The site on Ripening-related protein 1, from Petrosaviidae, poses a problem of mixed chemistry. Acidic and basic side chains lie close to a methionine and a leucine, mostly on loops with backbone available for hydrogen bonding, so a binder has to cover nonpolar surface while accommodating both kinds of charge.

Target sequence: MTLNSFAKGGDGGGPSECDNKYHPDDEMVVALSTGWFDGMSRCLKNIMINANGNSVLAKVVDECNSVNGCDKDHDFQTPCANNIVDASPAVWKVLGIPKEVREHSIIWSDA

Starting nanobody (VHH) sequence: EVQLVESGGGVVQPGGSLRLSCVASRITISTDVMAWYRQTPGNQRDWLATINTGGRTGYADSVKGRFTVSRDNAKNTVYLQMNSLRPEDTALYYCRDNTDDYWGQGTLVTVSS

Predicted complex (target, then binder):
């Protein structure tokens, strides 16, 4: 799990792929890496995230693109790694994981 | 009451085509993420296709190149064009509004010679 802001002016860039909207940092939302995004099969569906002895629901709103990146259209960002859940600050807070670590192991399932 | 009503199902021969419609009432779906699913007896509903608010589409591998999802926001309707139908496409087909979490009642498609 990595940290991302889905809010306007956040580090995630443009609006979310599923609904073309920004999502505030207190909303329980995630982006999934390209393979798990699965051609929008999970758009606006919940997943269950298990980490740090906690379980939380989060809504899939975006793709963390493992294919595109490092170009002008992606603000020269590196591609998303395979098998990533890119989670809002609210998800990190509810799991009780310090955001300063920027990356934490999780298990997730379809909800 | 909000309703999603699927129509256009029926009996068709292998290799045939059908166009399913999903008409929404008492809700505007033009700003919603819409999807199609199907279900065979004793199985979970299988995702087939999604269309987002901007018109981008995604498909399950089993239907890519044969099925096309589209929307007509002026008619508050989503379509599923099904081509090159196979007996394994026989199922109850559902429309879903993923944004507001509504399901239709389903329309039956039977592919049989």

All structures and changes in binding described here were computed, and none was measured. Numbering is sequential along each chain, not by an antibody scheme.

At the start, the nanobody's CDR2 faced target residues E17, D19, N20 and M40, while CDR3 met C43 and K45. Framework W47 covered target G39, M40 and S41. Every mutation was made in the nanobody, and each design was built on and compared with the reference, the best design up to that point.

## Design 1: Y59→Q

Y59 in CDR2 only grazed target G39. With Y59→Q, the modelled interaction was essentially unchanged, and the starting design remained the reference. Glutamine grazed G39 too, suggesting that the aromatic ring contributed little.

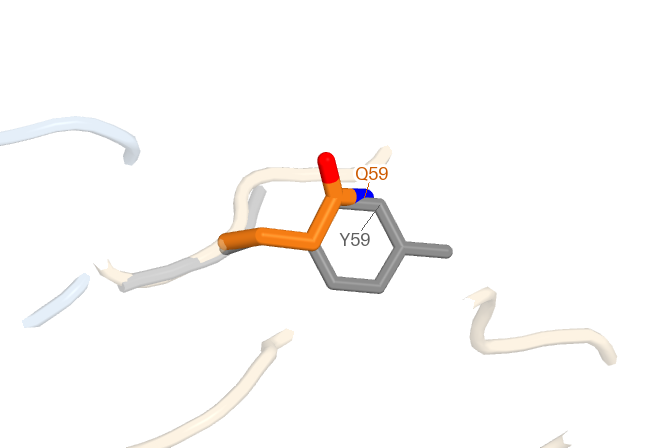
Y59→Q, with no target residue near enough to draw; close-ups show old side chains in gray, new ones in orange and target residues in blue. The close-ups each come from a single predicted structure, whose polar contacts are dashed; the text goes by what most predictions agree on, which may be fewer bonds.

## Design 2: G54→I

G54→I added a branched side chain in CDR2, where glycine had brushed target N20. The modelled interaction grew stronger, and this became the reference. Isoleucine made no consistent target contact in this model, so the contacts do not explain the gain.

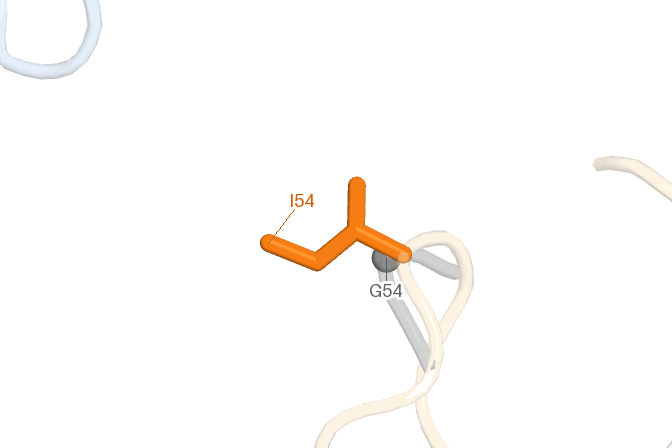
G54→I, with the old binder laid onto the new pose and no target residue near enough to draw.

## Design 3: V33→L

V33→L lengthened a CDR1 side chain nestled against target C18, D19 and N20. The modelled interaction became much weaker, and V33 was kept. The variant could not be placed reliably on the target, possibly because this spot depends on valine's compact, branched shape.

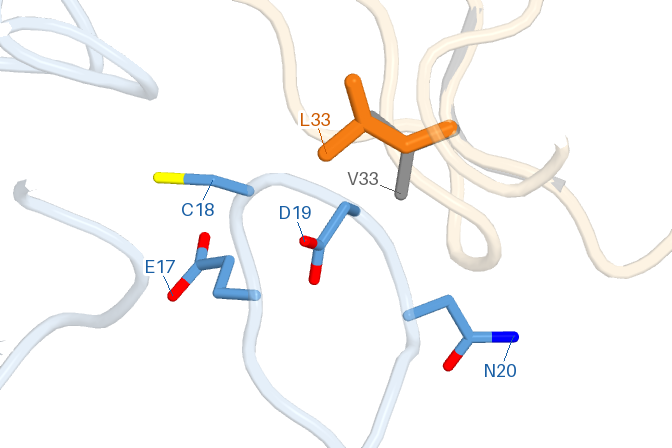
V33→L laid onto the earlier design's pose, beside target E17, C18, D19 and N20.

## Design 4: T31→D and T57→A

T31 in CDR1 made a backbone hydrogen bond to target N20, and T57 in CDR2 skimmed target M40. Combining T31→D with T57→A left the modelled interaction about level, and neither was adopted. D31 formed a salt bridge with target K21, while A57 still skimmed M40. The bridge may only have offset what the threonines had provided.

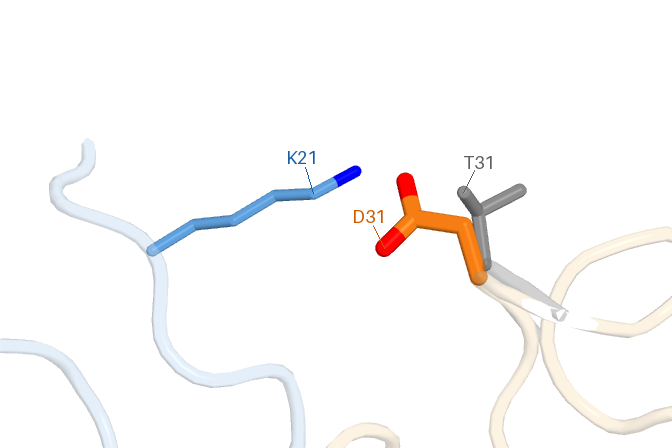
T31→D beside target K21, with the old binder laid onto the new pose.

## Design 5: N52→Y and T53→Q

N52→Y and T53→Q enlarged neighbouring CDR2 residues. N52 had hydrogen-bonded to target E17 and lain against M40, while T53 rested on target N20. A far weaker modelled interaction followed, so the reference stood. No dependable binding mode emerged; crowding is plausible, though either mutation could be responsible.

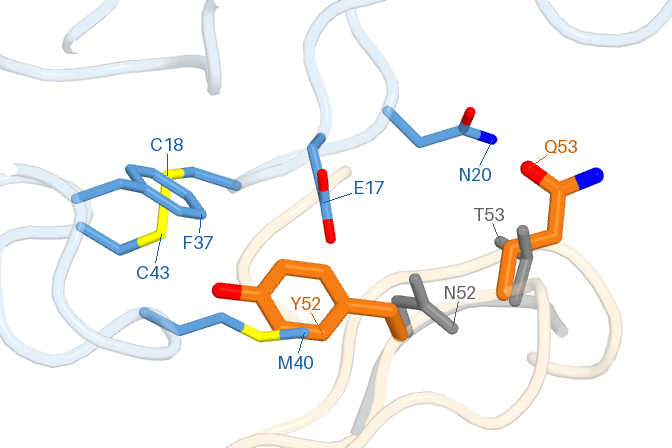
N52→Y and T53→Q laid onto the earlier design's pose, near target E17, N20 and M40.

## Design 6: T53→V and R56→S

T53→V removed the hydroxyl beside target N20. R56→S shortened a CDR2 arginine that formed salt bridges with target E17 and E63 and leaned on M40. The modelled interaction weakened sharply, and both were dropped. The docking position became uncertain. Losing the charge pairing is a likely cause, but it was not tested separately.

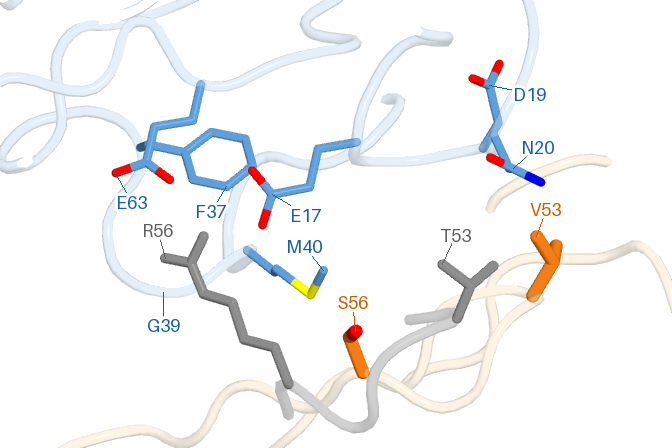
R56→S and T53→V, with target residues including E17, N20, M40 and E63.

## Design 7: N52→Y and T57→F

N52→Y replaced the asparagine touching target E17 and M40, and T57→F put another ring at the fringe of M40. This pair made the modelled interaction much weaker and was not retained. Again there was no trustworthy placement. Tyrosine 52 was shared with design 5, which casts suspicion on it without isolating its effect.

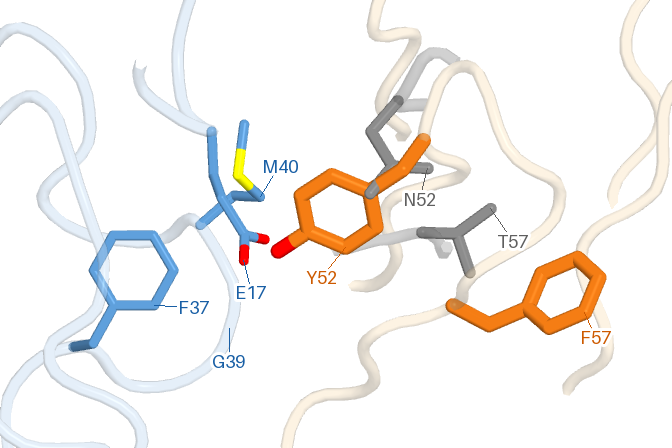
N52→Y and T57→F, with target E17, F37, G39 and M40.

## Design 8: T31→D and T53→N

T31→D and T53→N changed the threonines that met target N20, through a backbone hydrogen bond and through packing, respectively. Together they strengthened the modelled interaction and entered the reference. D31 paired with target K21, and N53 lay against target D19, hydrogen-bonding to its backbone. Since the same salt bridge brought no net gain in design 4, the asparagine amide probably mattered, although it was never tried alone.

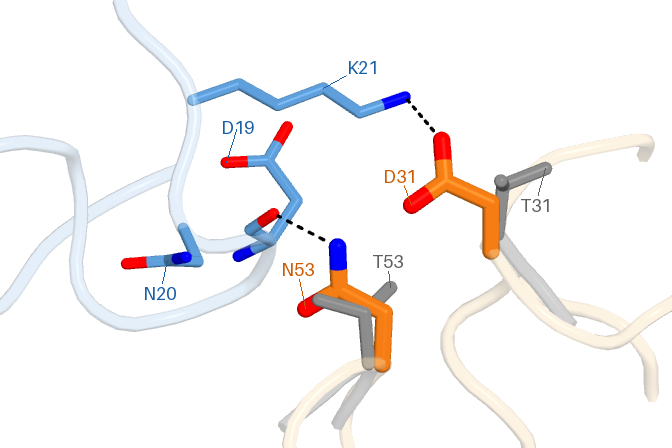
T53→N and T31→D beside target D19, N20 and K21, with the old binder laid onto the new pose.

## Design 9: V33→P and T99→V

V33 now sat against target D19 and L44, and T99 in CDR3 just reached L44. After V33→P and T99→V, the modelled interaction was far weaker, leaving the reference in place. Both new residues kept those contacts, but nanobody N98 lost its hydrogen bond to the target C43 backbone. Either substitution might have shifted the loops enough to break it.

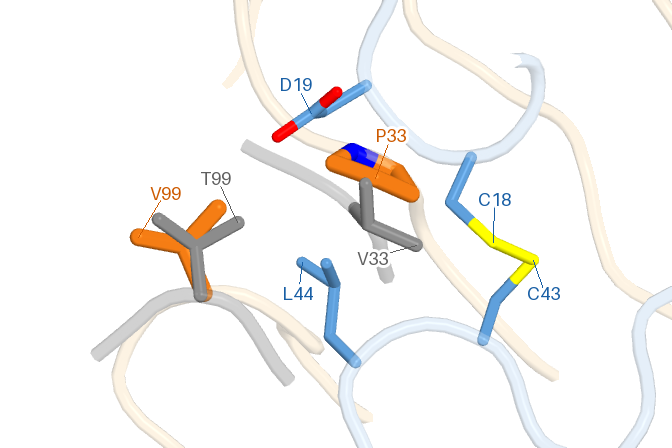
V33→P and T99→V, with target C18, D19, C43 and L44.

## Design 10: T99→N and D100→N

T99→N and D100→N placed amides in CDR3, where T99 lightly touched target L44 and D100 had no regular partner. The result was a stronger modelled interaction, and both were carried forward. N99 settled more fully against L44, while N100 stayed clear of the target. Closer packing may explain the gain, though removing the negative charge could also have helped.

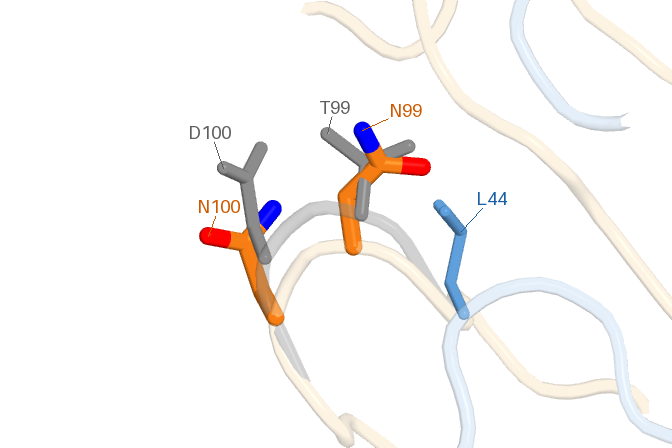
T99→N and D100→N beside target L44.

## Design 11: N98→I

N98→I made a CDR3 residue nonpolar where it had hydrogen-bonded to the target C43 backbone. The modelled interaction was greatly weakened, so N98 stayed. No reliable complex was predicted. Isoleucine's side chain cannot hydrogen-bond, which suggests that the amide had helped anchor the loop.

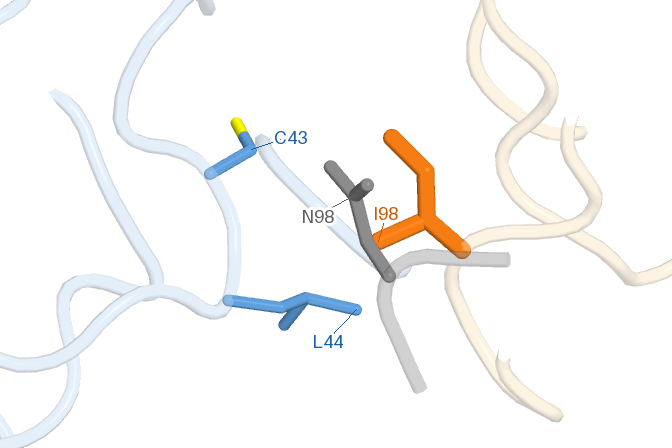
N98→I beside target C43 and L44.

## Design 12: T28→D

T28→D introduced a charge at a CDR1 position with no lasting target contact. The modelled interaction hardly moved, and the reference was unchanged. Aspartate found no partner either, consistent with a position outside the interface.

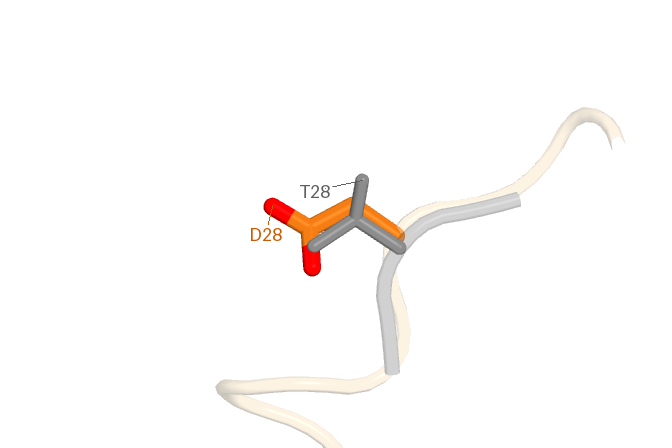
T28→D, with no target residue near enough to draw.

## Design 13: R96→G and N99→F

In CDR3, R96 held a positive charge near the equally positive target K45, and N99 rested against target L44. R96→G with N99→F gave a much weaker modelled interaction, and neither was kept. G96 was out of contact, while F99 still lay against L44. Glycine may have loosened the loop, or the ring may have fitted poorly, outweighing any relief of repulsion.

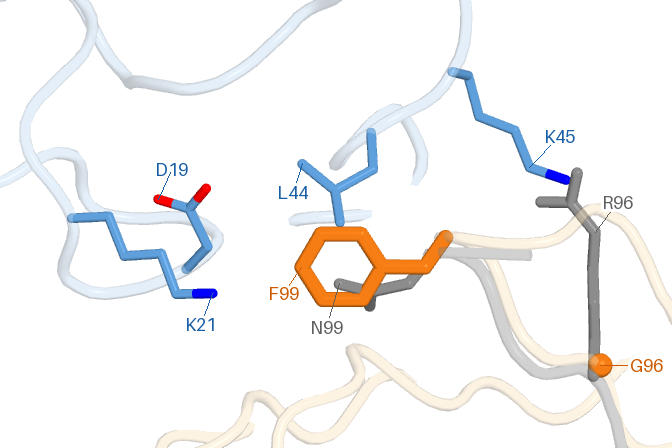
N99→F and R96→G, with target D19, K21, L44 and K45.

## Design 14: N99→R

N99→R put a long, basic side chain at the contact with target L44. The modelled interaction weakened, and the reference kept N99. Arginine retained that contact but brought its charge near target K21. Nanobody R96 also came to rest against target K45, and W47 lost its packing with target M40. Repulsion and extra length may both have disturbed the fit.

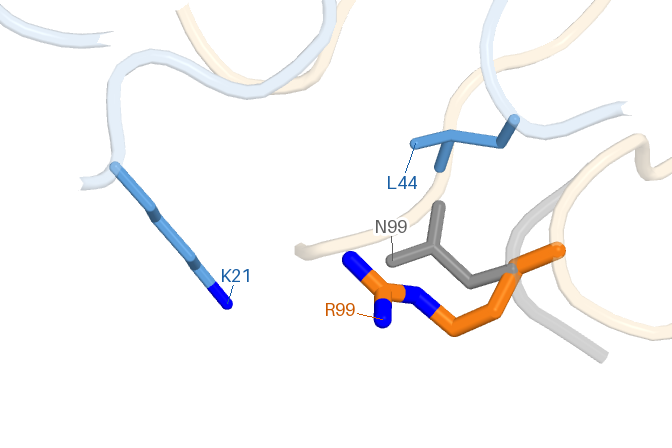
N99→R beside target K21 and L44.

## Design 15: R96→E and D101→E

R96→E reversed the charge facing target K45, and D101→E lengthened a CDR3 residue that did not engage the target. With these, the modelled interaction got stronger, making this the reference. E96 formed a salt bridge with K45, although framework Y37 lost its hydrogen bond to that lysine. E101 remained out of contact, so turning repulsion into attraction is the likelier explanation, though the mutations were not separated.

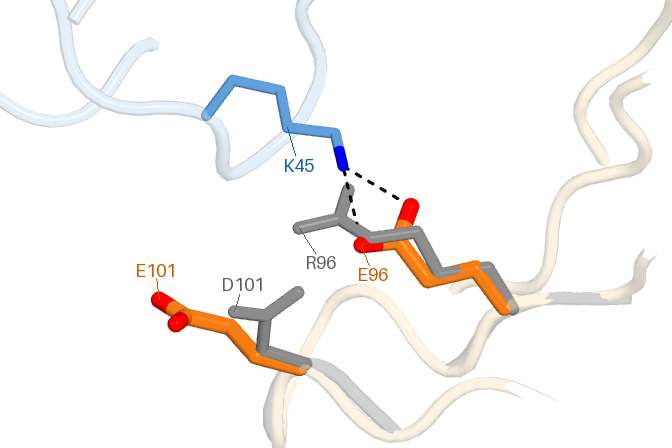
R96→E and D101→E, with target K45.

## Design 16: N99→Q

N99→Q extended the amide lying against target L44 by one methylene. A weaker modelled interaction resulted, and asparagine was retained. Glutamine still met L44, so the contacts offer no clear cause. Together with the arginine and phenylalanine designs, it suggests that larger side chains fit less well here.

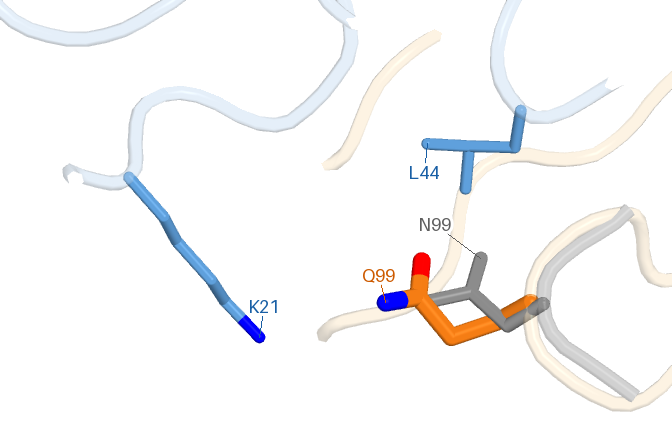
N99→Q beside target K21 and L44.

## Design 17: E96→D

E96→D shortened the acid paired with target K45. The modelled interaction became weaker, so E96 remained in the reference. The salt bridge survived, but aspartate's shorter reach may have given it poorer geometry.

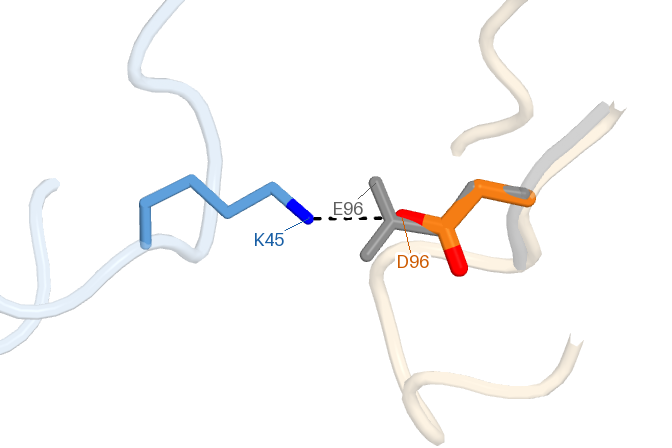
E96→D beside target K45.

## Design 18: T50→L and N53→Q

In CDR2, T50 lay against target M40 and N53 against target D19, each hydrogen-bonding to its partner's backbone. T50→L with N53→Q left the modelled interaction far weaker, and both were discarded. The variant had no well-defined position on the target. Leucine lacks the hydroxyl and glutamine moves the amide outward, so either could have disrupted backbone recognition.

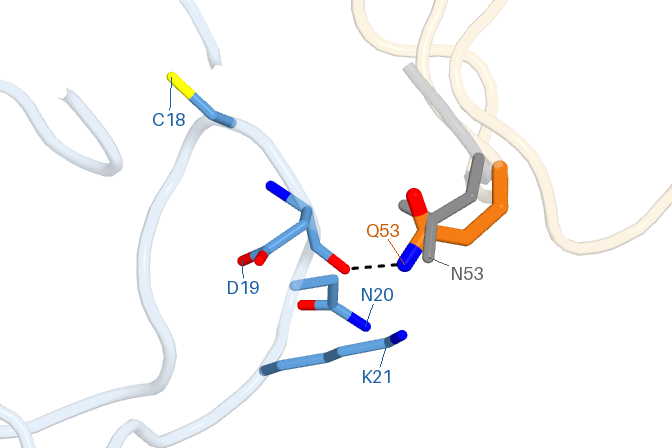
N53→Q beside target C18, D19, N20 and K21.

## What the predictions favor

Design 15 was the best overall, with a confidently predicted interface and a far stronger modelled interaction than the start. It carried T31→D, T53→N, G54→I, R96→E, T99→N, D100→N and D101→E.

Final sequence: EVQLVESGGGVVQPGGSLRLSCVASRITISDDVMAWYRQTPGNQRDWLATINNIGRTGYADSVKGRFTVSRDNAKNTVYLQMNSLRPEDTALYYCEDNNNEYWGQGTLVTVSS

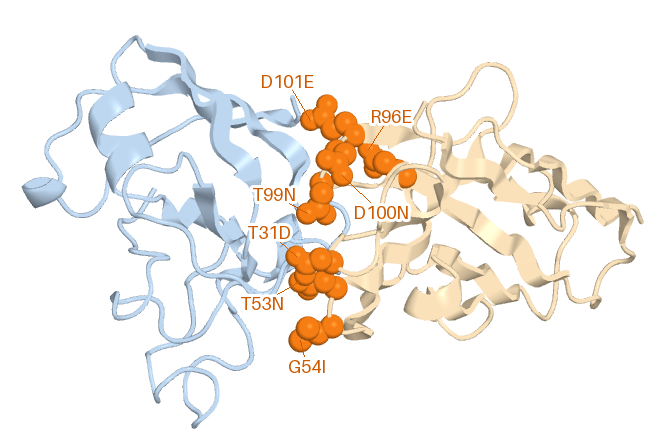
The final complex, with the target in pale blue, the binder in pale orange and side chains that differ from the start as orange spheres.

The predictions favor small polar side chains that meet the target's backbone: nanobody T50 at target M40, N52 at E17, N53 at D19 and N98 at C43. They also favor matched charges, with nanobody D31 opposite target K21, R56 opposite E17, and E96, in preference to aspartate, opposite K45.

Packing came from nanobody W47 over target G39 to S41, compact V33 and N99 against L44, and I54, which rested on N20 in the final model. Nanobody positions 28 and 59 tolerated the substitutions tried.

The models argue against replacing V33 or N98, enlarging N99, or placing positive charge near the target's lysines. Bulkier residues at nanobody positions 50 and 52, glutamine at 53 and loss of R56 also look best avoided, although that evidence comes only from paired mutations.